User: Which surface does this minibinder cover on the ribonuclease P protein component of Chromobacterium violaceum?

Target: MSAYRFRRAHRLLKTDEFSSVFSLRQQRSNAFFQVFARPNGLDHARVGLVVGKKVAKRAVRRNYIKRCVREWFRLNQQGLDGVDYVVRAKTAFTREQRAEAVTALQALFAKLARCRASSSS

Starting binder: DELESVKERLSFLRSILKKFEESGFSDEAAKKLFAIVRAKYEEEGWDYEDFEGVSPDDGDGYSPSAIVKINLHLSIIDLEERRDELENQ

Here is the predicted structure of the unmutated complex.
Amino acid sequence: MSAYRFRRAHRLLKTDEFSSVFSLRQQRSNAFFQVFARPNGLDHARVGLVVGKKVAKRAVRRNYIKRCVREWFRLNQQGLDGVDYVVRAKTAFTREQRAEAVTALQALFAKLARCRASSSS
Amino acid sequence: DELESVKERLSFLRSILKKFEESGFSDEAAKKLFAIVRAKYEEEGWDYEDFEGVSPDDGDGYSPSAIVKINLHLSIIDLEERRDELENQ
């Protein structure tokens, strides 16, 4: 589980990386998530995760949401290459709601992928 | 009214973002600006949790300056959306 096994390379961590994503304002949202996107010129995707205390007061719950998003991203990253993402949770979800939340996340990424393809053409 | 309050908060946060840019986005400036934002929110009765989308205590690995930038940008985006909603009533 080294940083070179795609963990560090797949994370947005630095100030300038976040500025780039927010300045483009390419985003989609629904009841569970808001996702921002920007082309990054790399051969892989990177993701920054945002879950605030207004969404879930307890750190255990915020970490659960982040883990669900990271797992989805790891399993789906082949279709996400070349883009930096910020994923922001808007609503906490229980284990029983996990499948619904993941479906909502997938829908946002599909919308962003379609918009990016149109801009590129 | 609510529209004026939203515009006031938006103007304040944009001024903070400008000062942060002028500082070169240093971690030292981020800590000072965080304190200024917190004090302003307390003074105005604004809910600070609306601003703090990322807490430094959560262990995400973000630098202090990245945290401030994330919170500023997301808060500004939220307020711009709210302003636009209120203007479309």

Expert: It covers a hydrophobic patch formed by a helix and neighbouring strands, bordered by lysines and arginines. All structures and binding effects here are computed, not measured.

User: Each round changes the incumbent, the best binder so far. What do Phe25Leu, His73Phe and Leu74Gly do?

Expert: Predicted affinity decreases. Binder Leu74 rests against target Phe22, Phe36, Val50 and Arg88, whereas glycine only grazes Arg88. Losing that packing is a plausible cost, though Leu25 also loosens contact with target Thr15. Phe73 still meets target Phe22.

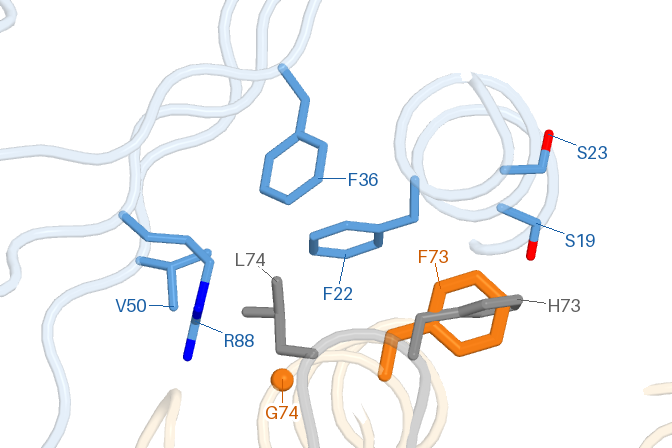
Leu74Gly and His73Phe, old side chains gray and new orange, with target residues including Phe22, Phe36 and Val50 in blue. In every panel, a dashed line is a polar contact in that particular model; the text goes by what most predictions agree on, which may be fewer bonds.

User: What about Glu49Tyr, Ala66Asp and Ile77Tyr?

Expert: The modelled interface deteriorates. Asp66 hydrogen-bonds to target Thr15 but loses alanine's packing against Phe18, a nonpolar neighbour that may suit a charge poorly. Tyr49 also gives up a salt bridge to target Lys57, while Tyr77 keeps isoleucine's partners.

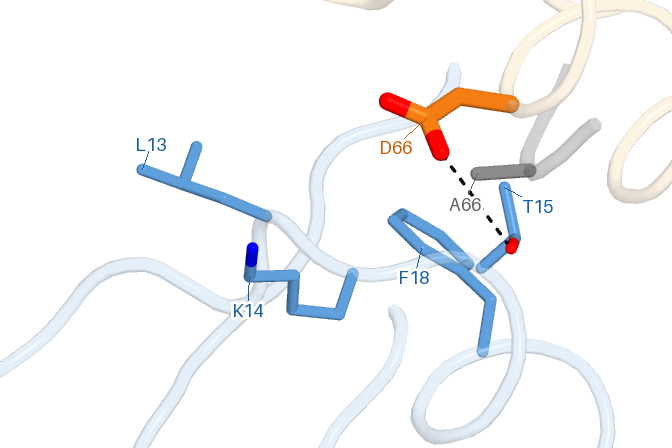
Ala66Asp beside target Thr15 and Phe18.

User: And Gly61Leu with Ser65Gln?

Expert: They are predicted to weaken binding. Leu61 finds no lasting partner, and Gln65 bonds to target Thr15 as serine does. The cost may be indirect, since binder Asp58 and Asp60 lose salt bridges to target Arg62 and Lys66, respectively.

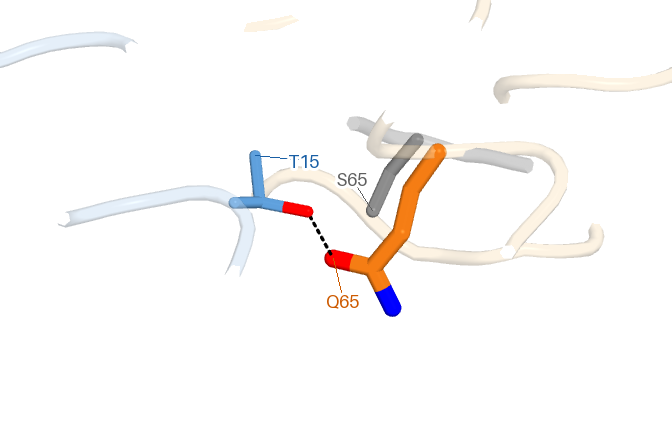
Ser65Gln beside target Thr15.

User: How do Ser15Glu and Ala66Thr fare?

Expert: Predicted affinity decreases. Binder position 15 lies off the interface. Thr66 adds hydrogen bonds to target Thr15, but bonds to target Gly52 and Ser19 disappear elsewhere, perhaps outweighing the gain.

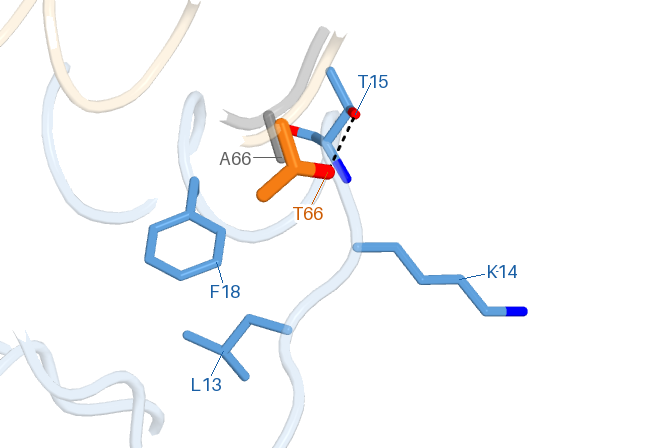
Ala66Thr with target Thr15 and Phe18.

User: What happens with Glu49Tyr and Asp60Gln?

Expert: The modelled interface deteriorates. Both changes remove negative charge from the binder's loop, ending salt bridges to target Lys57 and Lys66. Tyr49 leans on target Lys54 instead, apparently too little compensation.

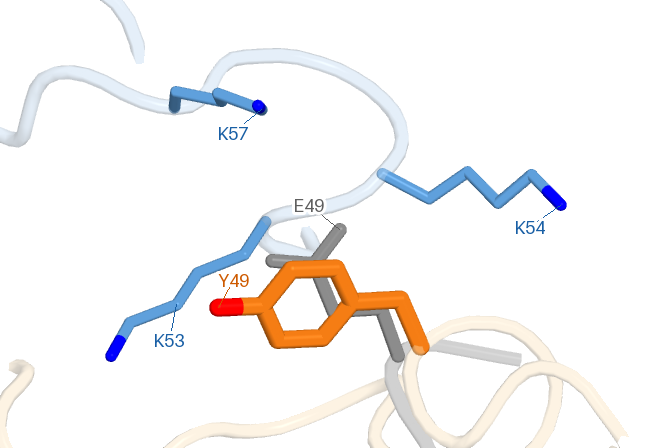
Glu49Tyr near target Lys53, Lys54 and Lys57.

User: And Glu52Val with His73Trp?

Expert: Predicted affinity decreases slightly. The larger ring keeps target Phe22, reaches Ser23 and hydrogen-bonds to Ser19, while position 52 remains peripheral. Losses elsewhere, at target Thr15 and Lys57, may offset this broader contact.

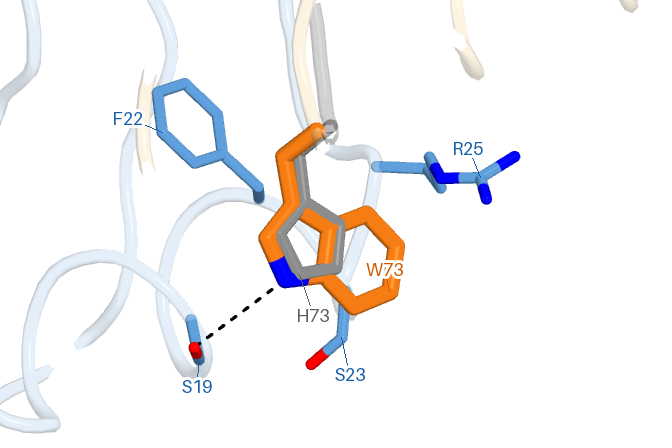
His73Trp with target Ser19, Phe22 and Ser23.

User: What do Glu49Ala, Tyr62Met and Lys69Ser give?

Expert: They are predicted to strengthen binding slightly, and this becomes the incumbent. The contacts do not readily explain why. Ala49 loses the bridge to target Lys57; Met62 keeps target Phe18 but loses Leu13 and Leu49; Ser69 retains only the hydrogen bond to target Ser19. Binder His73 does gain packing against that serine.

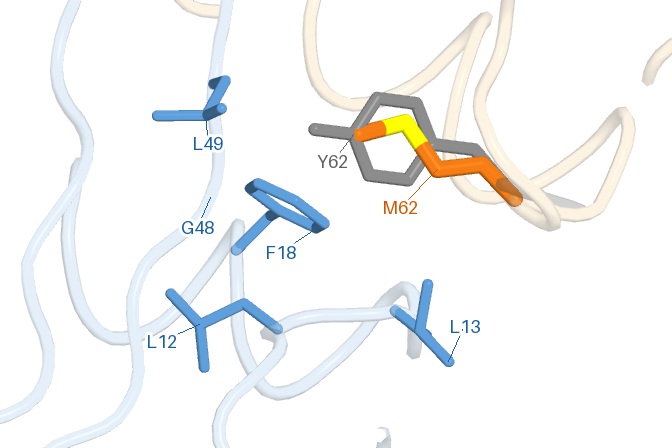
Tyr62Met among target Leu13, Phe18 and Leu49.

User: On that incumbent, what about Ser65Leu and Ile77Tyr?

Expert: Predicted affinity is about the same, so neither is kept. Leu65 lacks the hydroxyl that bonds to target Thr15, though binder Asp27 picks up a bond there. Tyr77 still covers target Arg25 and Phe36 but leaves Phe22.

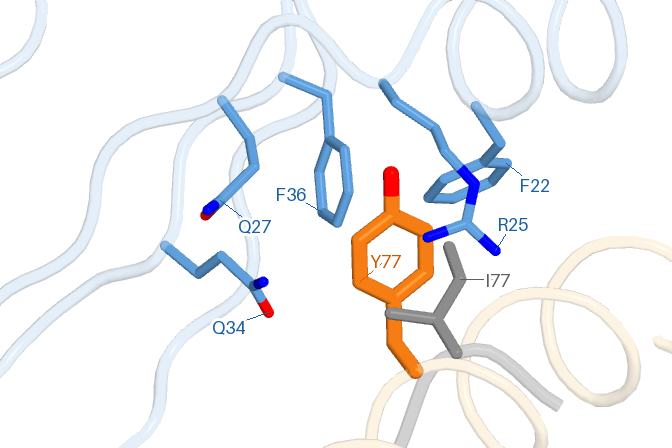
Ile77Tyr near target Phe22, Arg25 and Phe36.

User: And Ile77Val alone?

Expert: The modelled interface deteriorates. Valine, one carbon smaller, keeps target Arg25 and Phe36 but no longer reaches Phe22, and salt bridges to target Lys66 and Arg70 lapse elsewhere. This helix position seems to need more bulk than valine offers.

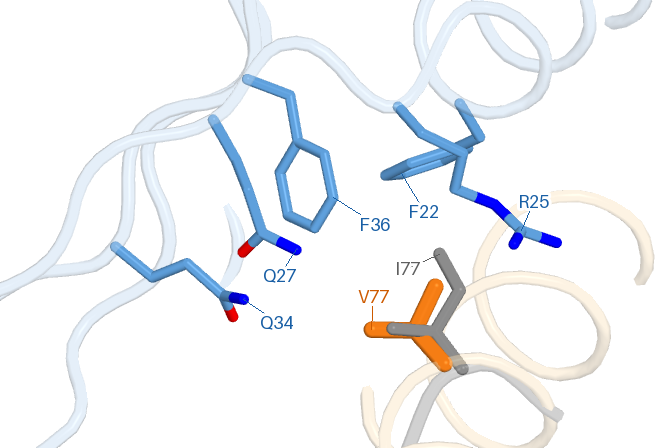
Ile77Val near target Phe22, Arg25 and Phe36.

User: What does Asp78Gln do?

Expert: It is predicted to weaken binding. The binder's aspartate forms a salt bridge with target Arg88, which neutral glutamine hardly contacts. As the only change, it suggests that this charge pair matters.

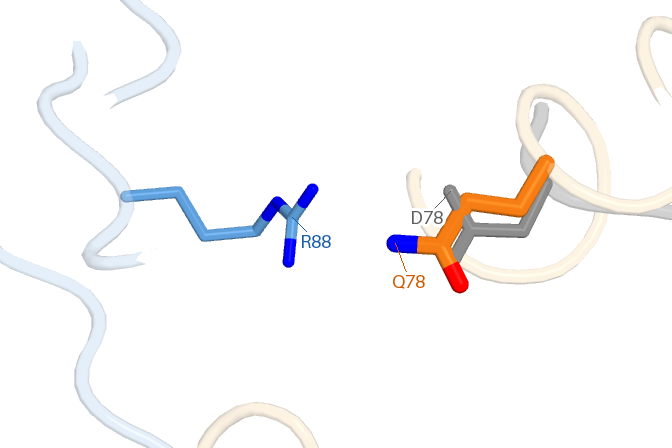
Asp78Gln beside target Arg88.

User: How about Gly53Gln with Met62Tyr?

Expert: Predicted affinity increases, and both carry forward. In the binder's loop, Gln53 keeps the backbone bond to target Gly52 and adds a hydrogen bond to Arg88. Tyr62 keeps target Phe18 and regains both Leu13 packing and the bond to Leu49's backbone. Either change could contribute.

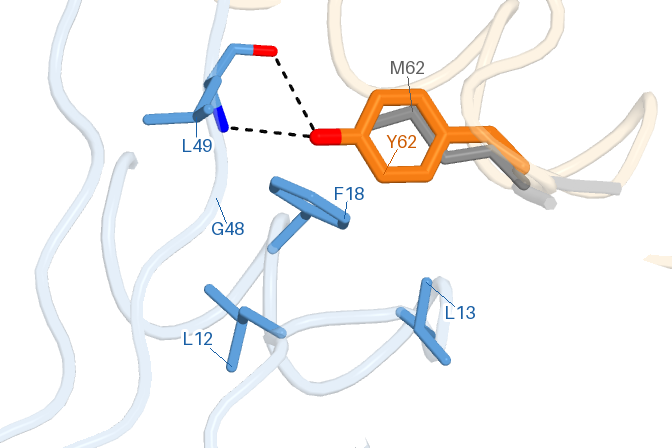
Met62Tyr among target Leu13, Phe18 and Leu49.

User: And Glu8Gln, Ala49Glu and His73Gln?

Expert: The modelled interface holds roughly level, and the incumbent stays. Binder position 8 makes no lasting contact. Glu49 restores the bridge to target Lys57 without evident net benefit. Gln73 preserves packing against target Ser19 and Phe22 and bonds to the serine, so a ring appears optional.

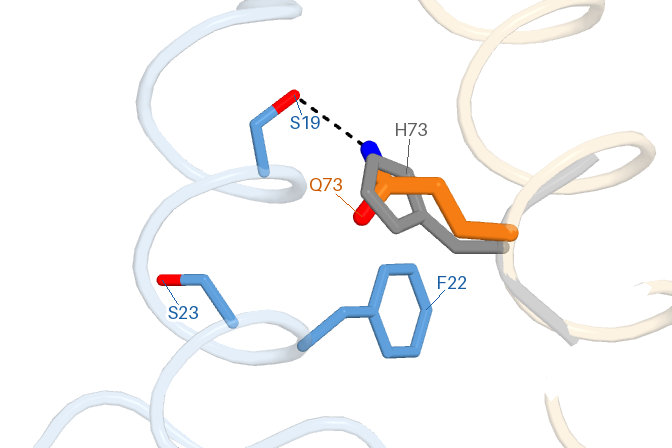
His73Gln with target Ser19, Phe22 and Ser23.

User: What comes of Val54Leu and Ala66Thr?

Expert: Predicted binding hardly shifts, and neither is adopted. Leu54 meets target Val50 just as valine does. Thr66 adds hydrogen bonds to target Leu13 and Thr15, but the backbone bond to target Gly52 is again lost, possibly cancelling them.

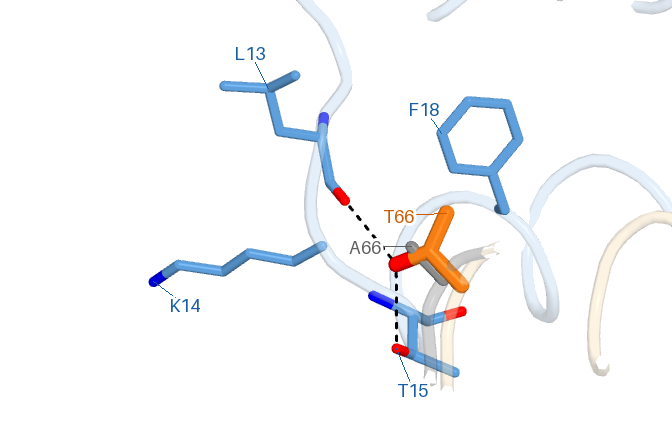
Ala66Thr with target Leu13, Thr15 and Phe18.

User: What about Ser69Val?

Expert: The modelled interface improves, making this the incumbent. Valine trades a hydrogen bond to target Ser19 for packing against Thr15. Meanwhile binder His73 takes over bonding to Ser19, and binder Phe25 settles against target Asp16 and Ser19. A compact nonpolar side chain probably helps the binder seat against this target helix.

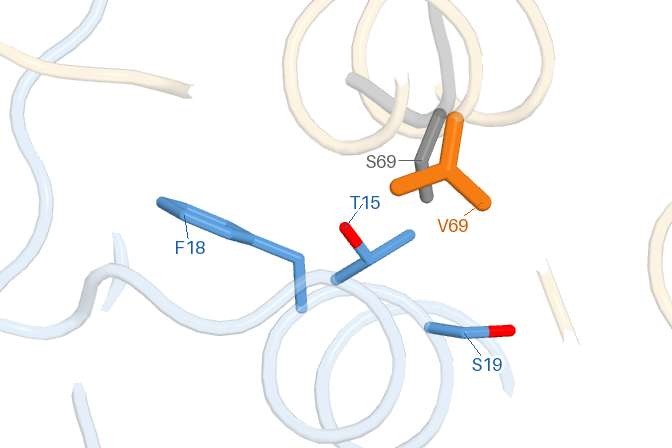
Ser69Val beside target Thr15, Phe18 and Ser19.

User: And Tyr62Met by itself?

Expert: Predicted affinity is essentially unchanged, so tyrosine stays. Methionine keeps target Phe18 while dropping Leu13 and the Leu49 backbone bond, which therefore look dispensable. This hints that Gly53Gln drives the earlier paired gain, although the background differs.

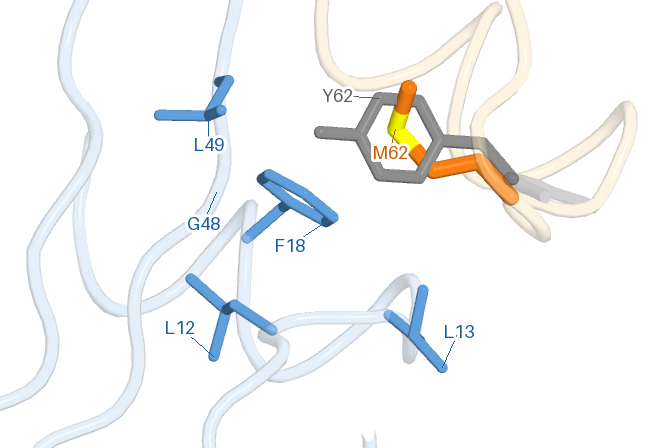
Tyr62Met among target Leu13, Phe18 and Leu49.

User: What do Asp50Gln, Gly61Gln and Leu74Gln do?

Expert: They leave predicted binding about level, and the incumbent stands. Gln50 loses the salt bridge to target Lys54, while Gln61 gains a hydrogen bond to target Arg8. Gln74 leaves target Phe22 and Phe36 but keeps Val50 and bonds to Arg88. New polar contacts may balance the losses.

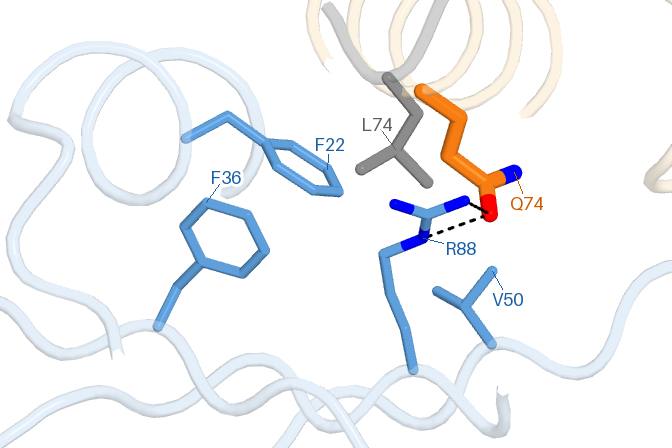
Leu74Gln among target Phe22, Phe36, Val50 and Arg88.

User: Which design is best overall?

Expert: The incumbent, with net changes Glu49Ala, Gly53Gln and Lys69Val. It is predicted to bind far better than the start, with a confidently modelled interface.

Final binder: DELESVKERLSFLRSILKKFEESGFSDEAAKKLFAIVRAKYEEEGWDYADFEQVSPDDGDGYSPSAIVVINLHLSIIDLEERRDELENQ

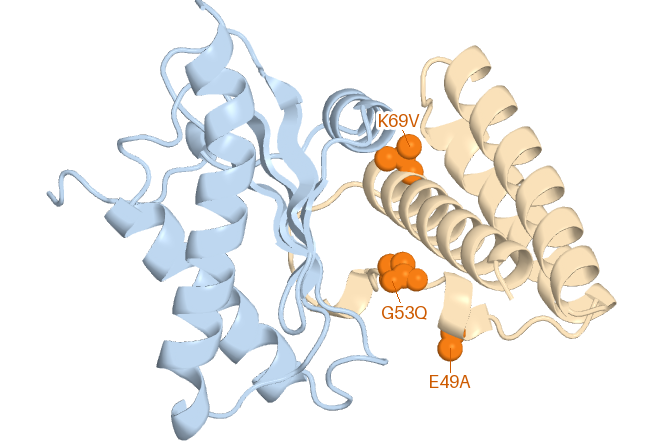
The final complex, target pale blue and binder pale orange, with side chains that differ from the start as orange spheres.

User: So what does this target want from a binder?

Expert: The predictions favor a nonpolar helix face, with binder Ile70, Leu74 and Ile77 covering target Phe18, Phe22, Phe36 and Val50. Valine is preferred to serine at binder position 69, against target Thr15. Tyrosine or methionine serves at binder position 62, and histidine or, apparently, glutamine at 73.

Around that core, they favor partners for the target's positive charges: binder Asp78 and probably Gln53 for target Arg88, and binder Asp58 and Asp60 for target Arg62, Lys66 and Arg70. The bridge to target Lys57 seems unnecessary.

They argue against shortening binder Ile77 or neutralizing Asp78. Glycine at 74, aspartate at 66 and glutamine at 60 also look unfavorable, though each appears only alongside other changes. Extra hydrogen bonds, as from binder Thr66 or Trp73, bring no predicted gain in designs that lose contacts elsewhere.